Student: What stands out at this site on the target, a YceI family protein from Litorimonas?

Tutor: An aspartate on a strand, offering both a charged side chain and backbone hydrogen bonding, with glutamates and lysines nearby. The structures we discuss are computed, and so is every effect on binding; none is measured.

Student: Here is the target: MLDLRILSFSVFALCLTGCGQPQDLIQASAQDDTAEAKQETNWTVVKEESFIKFSAQQQGEEFEGEFTEFDAEILFYSDDLDVSKVTVKIPIQSADAGDSERNNTLPGKAWFSAKSYPVAIFRSDSIIETKEGAYSAIGSLSMKGTMRDIELPFSLSSSKESDGKVVMTGSMTLDRTHWNIGEDPWNTDEWVSRDIKLNVQITATPE

And here is the starting binder, a nanobody: QVQLVESGGGLVQPGRSLRLSCAASGYTLGNYYNAWYRQAPGKQRELVASIGMFGKTTYADSVKGRFTISRDNGKNTVYLQMNSLKPEDTAVYYCNVGRPRYWGQGTQVTVSS

Backbone model:
Amino acid sequence: MLDLRILSFSVFALCLTGCGQPQDLIQASAQDDTAEAKQETNWTVVKEESFIKFSAQQQGEEFEGEFTEFDAEILFYSDDLDVSKVTVKIPIQSADAGDSERNNTLPGKAWFSAKSYPVAIFRSDSIIETKEGAYSAIGSLSMKGTMRDIELPFSLSSSKESDGKVVMTGSMTLDRTHWNIGEDPWNTDEWVSRDIKLNVQITATPE
Amino acid sequence: QVQLVESGGGLVQPGRSLRLSCAASGYTLGNYYNAWYRQAPGKQRELVASIGMFGKTTYADSVKGRFTISRDNGKNTVYLQMNSLKPEDTAVYYCNVGRPRYWGQGTQVTVSS
Repeated sequence: MLDLRILSFSVFALCLTGCGQPQDLIQASAQDDTAEAKQETNWTVVKEESFIKFSAQQQGEEFEGEFTEFDAEILFYSDDLDVSKVTVKIPIQSADAGDSERNNTLPGKAWFSAKSYPVAIFRSDSIIETKEGAYSAIGSLSMKGTMRDIELPFSLSSSKESDGKVVMTGSMTLDRTHWNIGEDPWNTDEWVSRDIKLNVQITATPE
Repeated sequence: QVQLVESGGGLVQPGRSLRLSCAASGYTLGNYYNAWYRQAPGKQRELVASIGMFGKTTYADSVKGRFTISRDNGKNTVYLQMNSLKPEDTAVYYCNVGRPRYWGQGTQVTVSS
């Protein structure tokens, strides 16, 4: 019986439950209700008020650097974290470790291999609220062609100057050797610490 | 080794259109913010338009609705479509990649009757 080919049921069910309803309604509602300036669930990064900083030790001395360029695609529904998603792109060539020798070395093949892998990417799989105002972004970080699961604890606050901006802050420690950053013989703590501390601030405005 | 080459400037009458191109070599534009800046004689260089790594665009208020920034990743080129040109748009237009990184040499746009 050709009419029992359930393709139309599968298609209509997918459209009704998953692919468009909550997001389209939220986006359409936000656009209609807030056409002049009201909040949407899409957020735009305010680059001048955002940073990705890192620190490590070289031969026992701490150094701090930052990625001076990055962007994020932020879909955040405070009342429905299950559909919230964050993707962050970080150009490796934007790394500034405060020293010309480090800056000349970091893009190299044994380290970031920036020519082959020019962008690090974080993609959230889920965002959970751990307590009021505290969250974790659970997802994957791809660097140097390797993808690893990570969890970034973060908090949200309103900007003091306040204009609908939200400030996300988070920190974590990564082991660089999980991405083969610093290949043999640099894959130990002897020269550059394996532990890399990240401190992240992303300030964003609703679209 | 990184080069940004602007083209498409010229002299046009008010109300006409121009399309600027910025072709990059040694640099993959889609991995960075790209922007067009302009500098009129006697004025500071100002941001005209930008496009982010996810394709989101921003515009100076003075060009909003008239100018469109776009990027073709396959050609490694960023564009500025400039419609309804005004004499106030007369400037040297510069392509910019990253912050405060690489600049093109600029292309002159003159809007005059």

How do they meet?

Tutor: Numbering runs sequentially along each chain, not by an antibody scheme. The aspartate is the target's Asp71. In the binder's CDR1, Asn31 rests on Val119, Tyr32 on Pro91, and Tyr33 on Lys47 and Asp71. In CDR2, Met53 and Phe54 cover the strands around Asp71 and Lys89, while Lys56 forms a salt bridge with Glu207. In CDR3, Arg99 makes a backbone hydrogen bond to Glu69.

Student: All swaps are in the binder, and each trial is compared with the baseline, the best design so far. What does G98S do?

Tutor: Its predicted effect is negative. Like the glycine, this CDR3 serine only grazes the target's Glu69. Meanwhile, the binder's Arg99 loses its bond to Glu69 and Lys56 stops packing on Glu207, so the added side chain may disturb the fit without contributing anything.

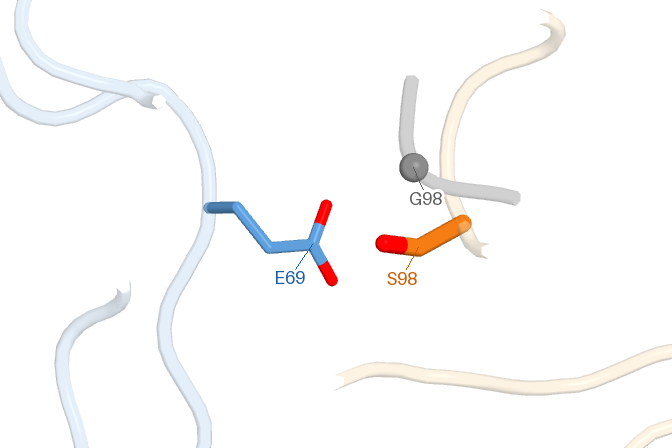
G98S beside the target's Glu69, with the old side chain gray, the new one orange and target residues blue. The close-ups each come from a single predicted structure, whose polar contacts are dashed; the text counts only contacts that most of the models share.

Student: And G98S+R99W?

Tutor: The predicted effect is positive, making this the baseline. Ser98 now hydrogen-bonds to the target's Glu69, and Trp99 trades arginine's backbone bond for packing against Glu69, Gln93 and Ser94. Since serine alone does not help, the broad indole ring seems to make the difference, perhaps by settling the loop.

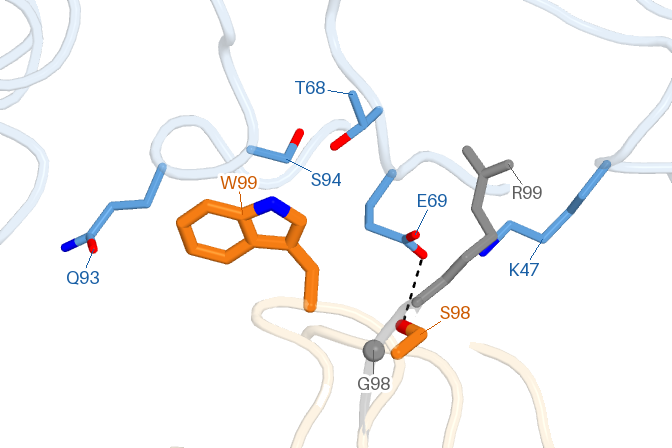
G98S+R99W with the target's Lys47, Thr68, Glu69, Gln93 and Ser94.

Student: What about Y32N+F54L?

Tutor: A strongly negative effect is predicted, with no reliable pose. In the baseline, Tyr32 lies on the target's Pro91, and Phe54 spans Asp71, Ala72, Glu73, Thr87 and Lys89. Both aromatic rings go at once, so neither can be singled out.

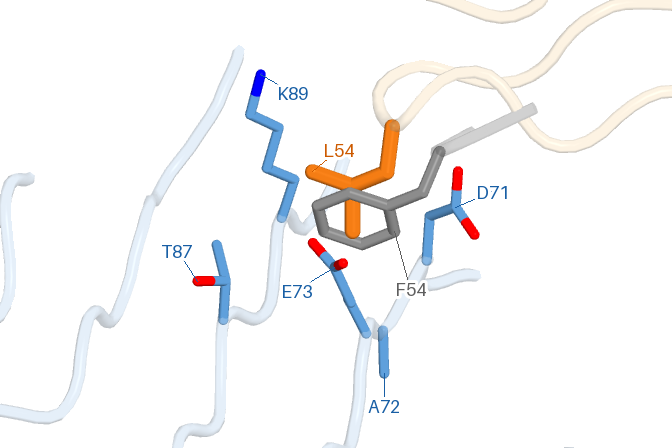
F54L near the target's Asp71, Ala72, Glu73, Thr87 and Lys89.

Student: How does W99N fare?

Tutor: It has a negative predicted effect. Asparagine keeps touching the target's Glu69 and adds a hydrogen bond to Thr68, but gives up Gln93 and Ser94. The binder's Lys56 also loses its packing on Glu207. A small polar group apparently cannot replace the ring's surface.

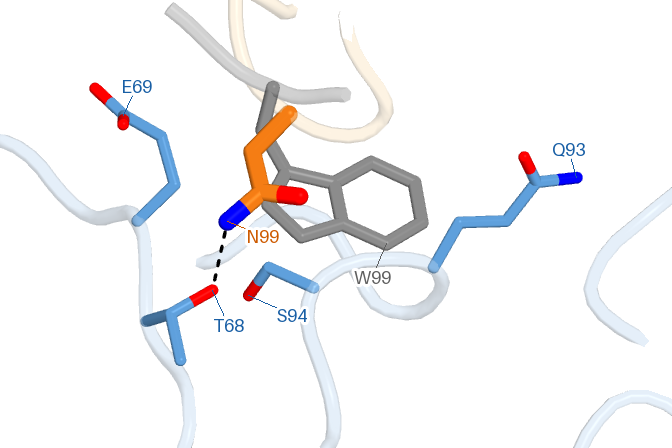
W99N with the target's Thr68, Glu69, Gln93 and Ser94.

Student: Suppose we take F54S+S98A.

Tutor: The predicted effect is very negative, and the binder has no dependable placement. Serine is too small to cover the strands as Phe54 does, and alanine lacks the hydroxyl that Ser98 offers the target's Glu69. Either loss could matter.

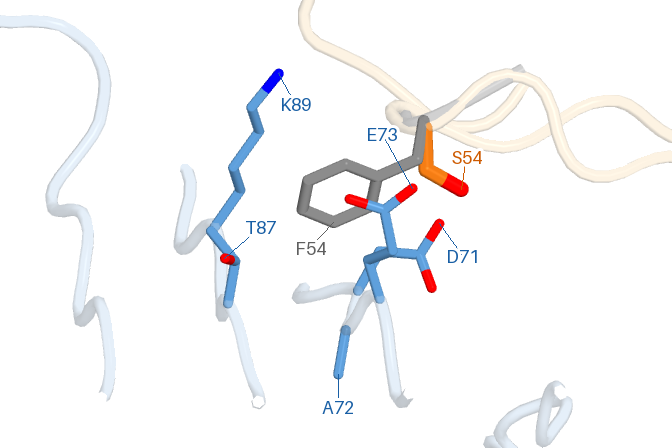
F54S near the target's Asp71, Ala72, Glu73, Thr87 and Lys89.

Student: What happens with N31T+F54L?

Tutor: The prediction is sharply negative, again without a trustworthy pose. Threonine alters the residue resting on the target's Val119, while leucine replaces a flat ring with a shorter, branched group. Losing Phe54 is a recurring suspect, though never the only change.

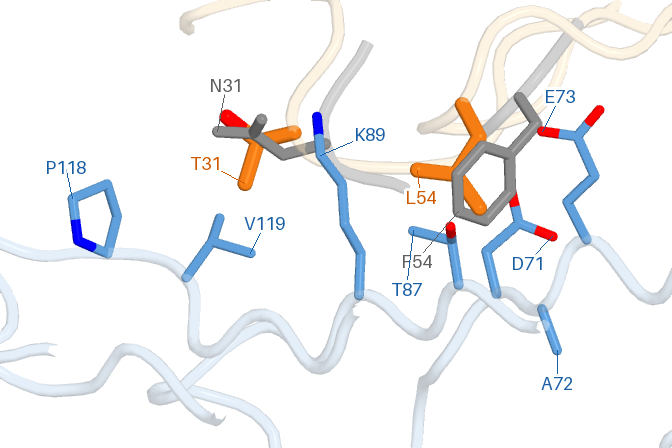
N31T+F54L with the target's Asp71, Ala72, Glu73, Thr87, Lys89, Pro118 and Val119.

Student: What does G52R bring?

Tutor: A positive predicted effect, and it joins the baseline. The CDR2 glycine hardly reaches the target's Asp71, whereas arginine packs against it, forms a salt bridge with it and hydrogen-bonds to the backbone of Val45. The binder's Tyr33 also gains a bond to the backbone of Phe70. A long, positively charged side chain seems well matched to this gap beside an acid.

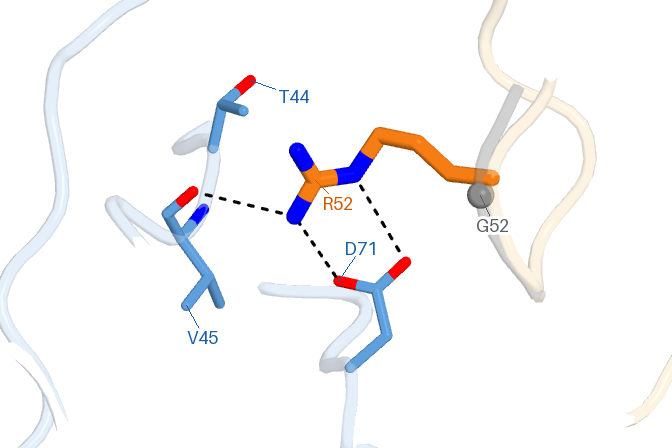
G52R with the target's Thr44, Val45 and Asp71.

Student: And P100K, in CDR3?

Tutor: Here the predicted effect is positive, so Lys100 stays. Neither proline nor lysine holds a steady contact, but other binder residues adjust. Trp99 gains packing on the target's Lys47 and a hydrogen bond to Glu69. Tyr33 exchanges its Phe70 bond for a backbone bond to Glu69, and both it and Arg52 lose packing on Asp71. Removing proline may free the loop, although the contacts do not settle the cause.

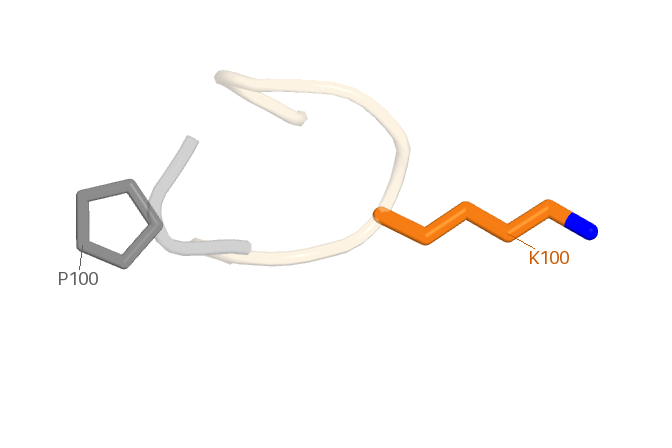
P100K, with no target residue close enough to be drawn.

Student: How about Y33F+R101K?

Tutor: Together they are predicted to have a negative effect. Phe33 preserves the backbone bond to the target's Glu69. Arg101 packs on Thr68 and hydrogen-bonds to it, while lysine only brushes it. That is the visible loss, but the missing tyrosine hydroxyl cannot be ruled out.

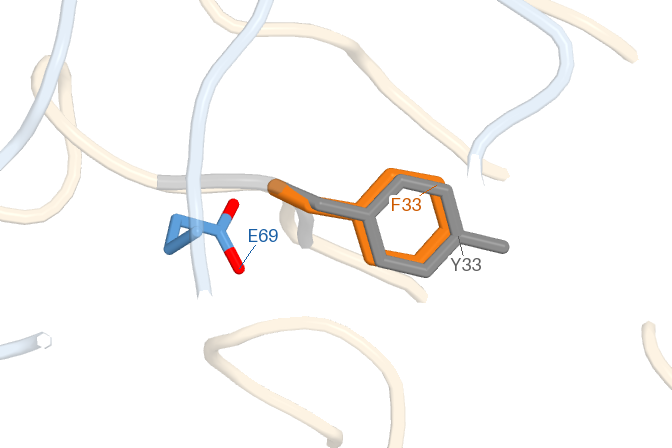
Y33F beside the target's Glu69.

Student: What if W99R restores the original arginine?

Tutor: The predicted effect is strongly negative. Arginine still packs on the target's Lys47, but the hydrogen bond to Glu69 disappears and the pose shifts. The binder's Arg52 regains packing on Asp71, while Lys56 loses it on Glu207. As with asparagine, the inference is that this spot prefers a broad, rigid ring.

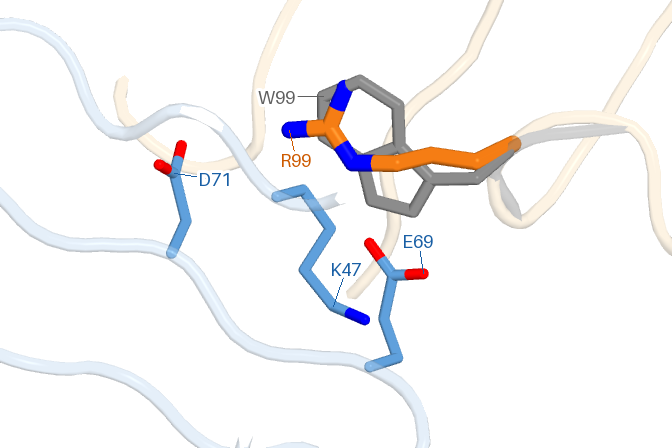
W99R with the target's Lys47, Glu69 and Asp71.

Student: What comes of R52S+F54L?

Tutor: A large negative effect is predicted, and no convincing pose emerges. Serine cannot make arginine's salt bridge to the target's Asp71 and is probably too short to reach Val45. Leucine removes the neighboring ring at the same time, so their shares are unknown.

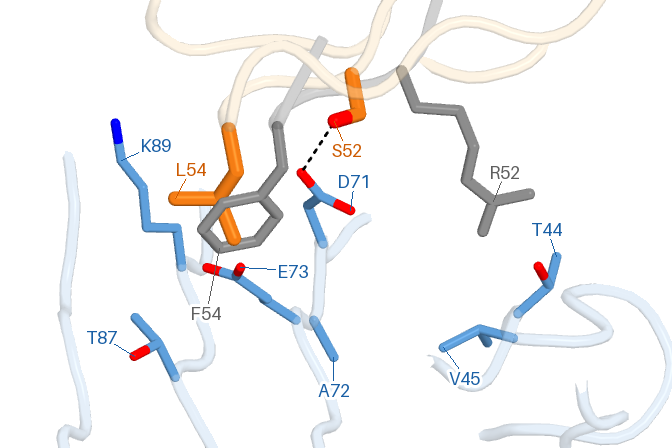
R52S+F54L with the target's Thr44, Val45, Asp71, Ala72, Glu73, Thr87 and Lys89.

Student: And G30S+Y33H+M53A?

Tutor: The predicted effect is positive, and all three enter the baseline. Ser30 lightly touches the target's Lys89, which glycine did not, and His33 keeps the backbone bond to Glu69. Ala53 gives up methionine's packing on Glu69, Phe70, Lys89 and Pro91, holding just Asp71 through packing and a backbone bond.

Student: How could less packing help?

Tutor: Perhaps a smaller residue lets CDR2 sit closer. The binder's Phe54 gains a backbone bond to Asp71 and reaches Val88, and Arg52 packs on Asp71 again, although Lys56 loses its bond to Thr44 and packing on Glu207. No single swap can take the credit.

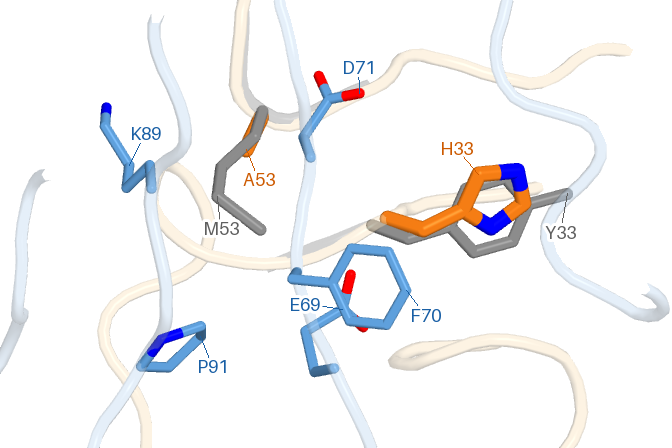
Y33H+M53A with the target's Glu69, Phe70, Asp71, Lys89 and Pro91.

Student: What about S30E+Y32W+F54Y?

Tutor: The predicted effect is heavily negative, leaving the pose uncertain. Glutamate adds a charge near the target's Lys89, tryptophan enlarges the ring on Glu69 and Pro91, and tyrosine adds a hydroxyl over the strands. Crowding is plausible, but there are no reliable contacts to show it.

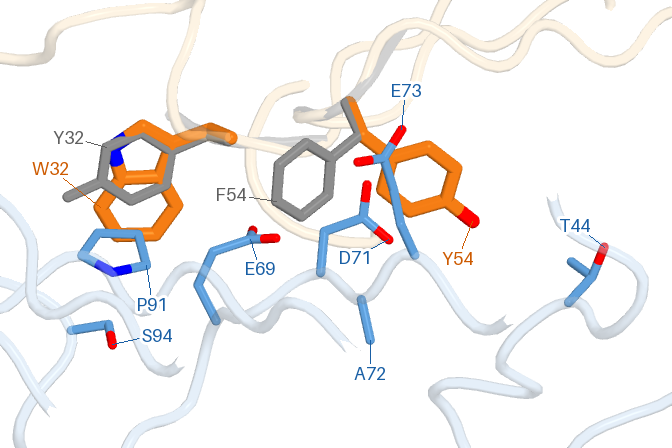
Y32W+F54Y with the target's Thr44, Glu69, Asp71, Ala72, Glu73, Pro91 and Ser94.

Student: Does G26A+Y32F change anything?

Tutor: Its predicted effect is neutral, so the baseline stands. In CDR1, Ala26 turns a faint contact with the target's Gln93 into a backbone hydrogen bond. Phe32 packs on Glu69 and Pro91 just as tyrosine does, suggesting that the ring matters more than its hydroxyl.

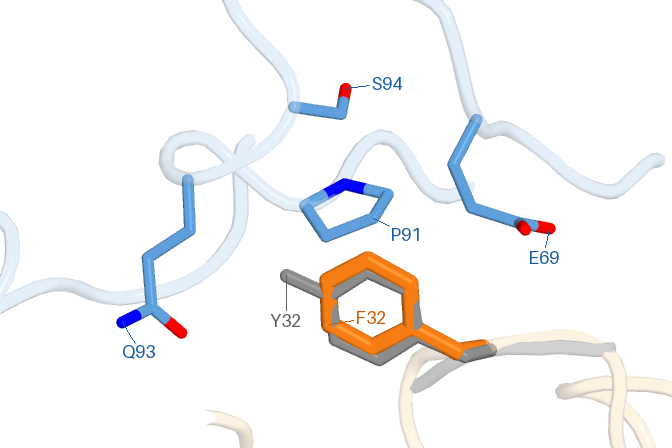
Y32F with the target's Glu69, Pro91, Gln93 and Ser94.

Student: And G26T?

Tutor: Essentially no effect is predicted, and glycine stays. Threonine likewise only skims the target's Gln93. The binder's Lys56 recovers its bond to Thr44, without evident benefit. Position 26 seems to be a tolerant edge of the interface.

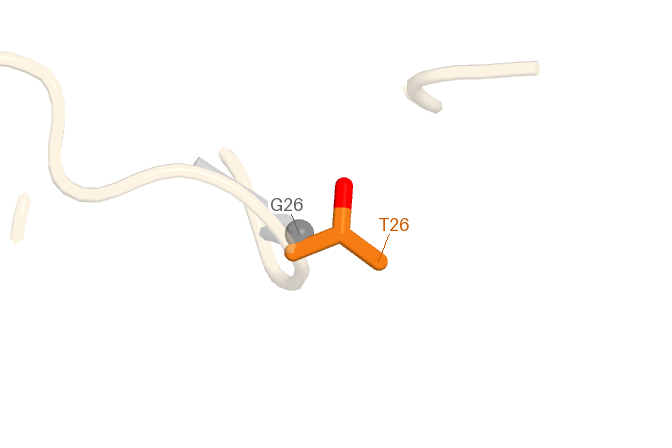
G26T, with no target residue near enough to be drawn.

Student: How does F54L+R101L do?

Tutor: The prediction shows a large negative effect, with no credible pose. The swaps remove the ring spanning the target's strands, Val88 included, and the guanidinium group beside Thr68. Leucine can reproduce neither the flat face nor the side-chain hydrogen bonding.

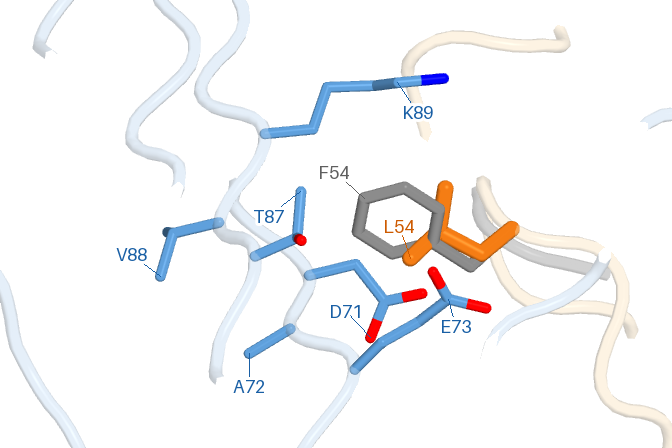
F54L near the target's Asp71, Ala72, Glu73, Thr87, Val88 and Lys89.

Student: What does R101S do by itself?

Tutor: Its predicted effect is negligible, and the baseline keeps arginine. Serine loses both the packing and the hydrogen bond with the target's Thr68, so these appear dispensable. That points toward F54L in the previous trial, and warns against blaming Y33F+R101K on the lost Thr68 contact.

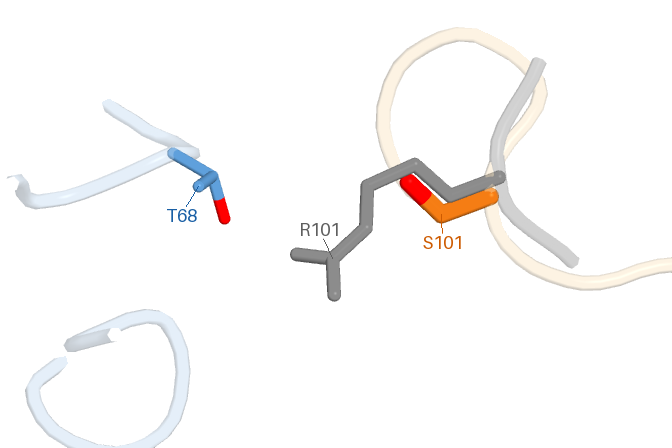
R101S and the target's Thr68.

Student: And Y32H+R52A+R101Q?

Tutor: The predicted effect is strongly negative, and the pose is unresolved. Histidine puts a smaller, more polar ring at the position facing the target's Pro91, alanine removes the side chain that links to Asp71 and Val45, and glutamine drops the charge near Thr68. Since position 101 tolerates serine, the other two swaps are likelier causes.

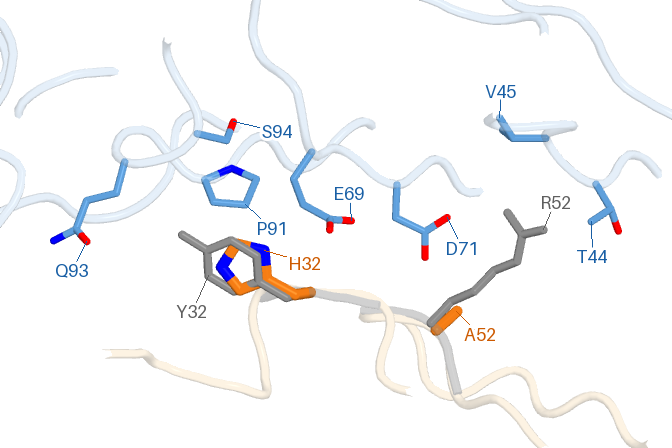
Y32H+R52A with the target's Thr44, Val45, Glu69, Asp71, Pro91, Gln93 and Ser94.

Student: Which design is best overall?

Tutor: The one carrying G30S+Y33H+G52R+M53A+G98S+R99W+P100K. Its predicted binding is far better than the starting design's, and its interface is modelled with confidence.

Its sequence is: QVQLVESGGGLVQPGRSLRLSCAASGYTLSNYHNAWYRQAPGKQRELVASIRAFGKTTYADSVKGRFTISRDNGKNTVYLQMNSLKPEDTAVYYCNVSWKRYWGQGTQVTVSS

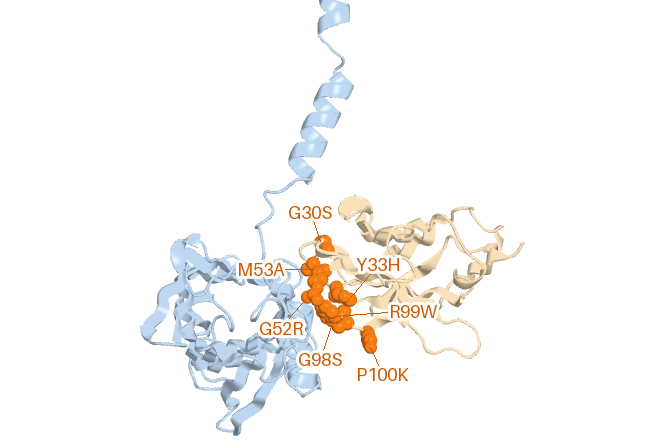
The whole final complex, with the target pale blue, the binder pale orange and side chains that differ from the start as orange spheres.

Student: So what does this target want from a binder?

Tutor: The predictions favor a close hold on the target's Asp71 and Glu69. At Asp71, that means arginine at binder position 52, for the salt bridge and the bond to Val45, with backbone bonds from positions 53 and 54. Alanine suffices at 53, and phenylalanine at 54 covers the adjoining strands.

At Glu69, they favor tryptophan at 99, which also packs on Lys47, alongside serine at 98 and a backbone bond from 33. Tyrosine or phenylalanine at 32 suits Pro91, and lysine is preferred to proline at 100. Positions 26 and 101 look more forgiving.

Avoid asparagine or arginine at 99, and be wary of shrinking Arg52 or replacing Phe54. Every variant that does either has a strongly negative predicted effect, although each carries other swaps too.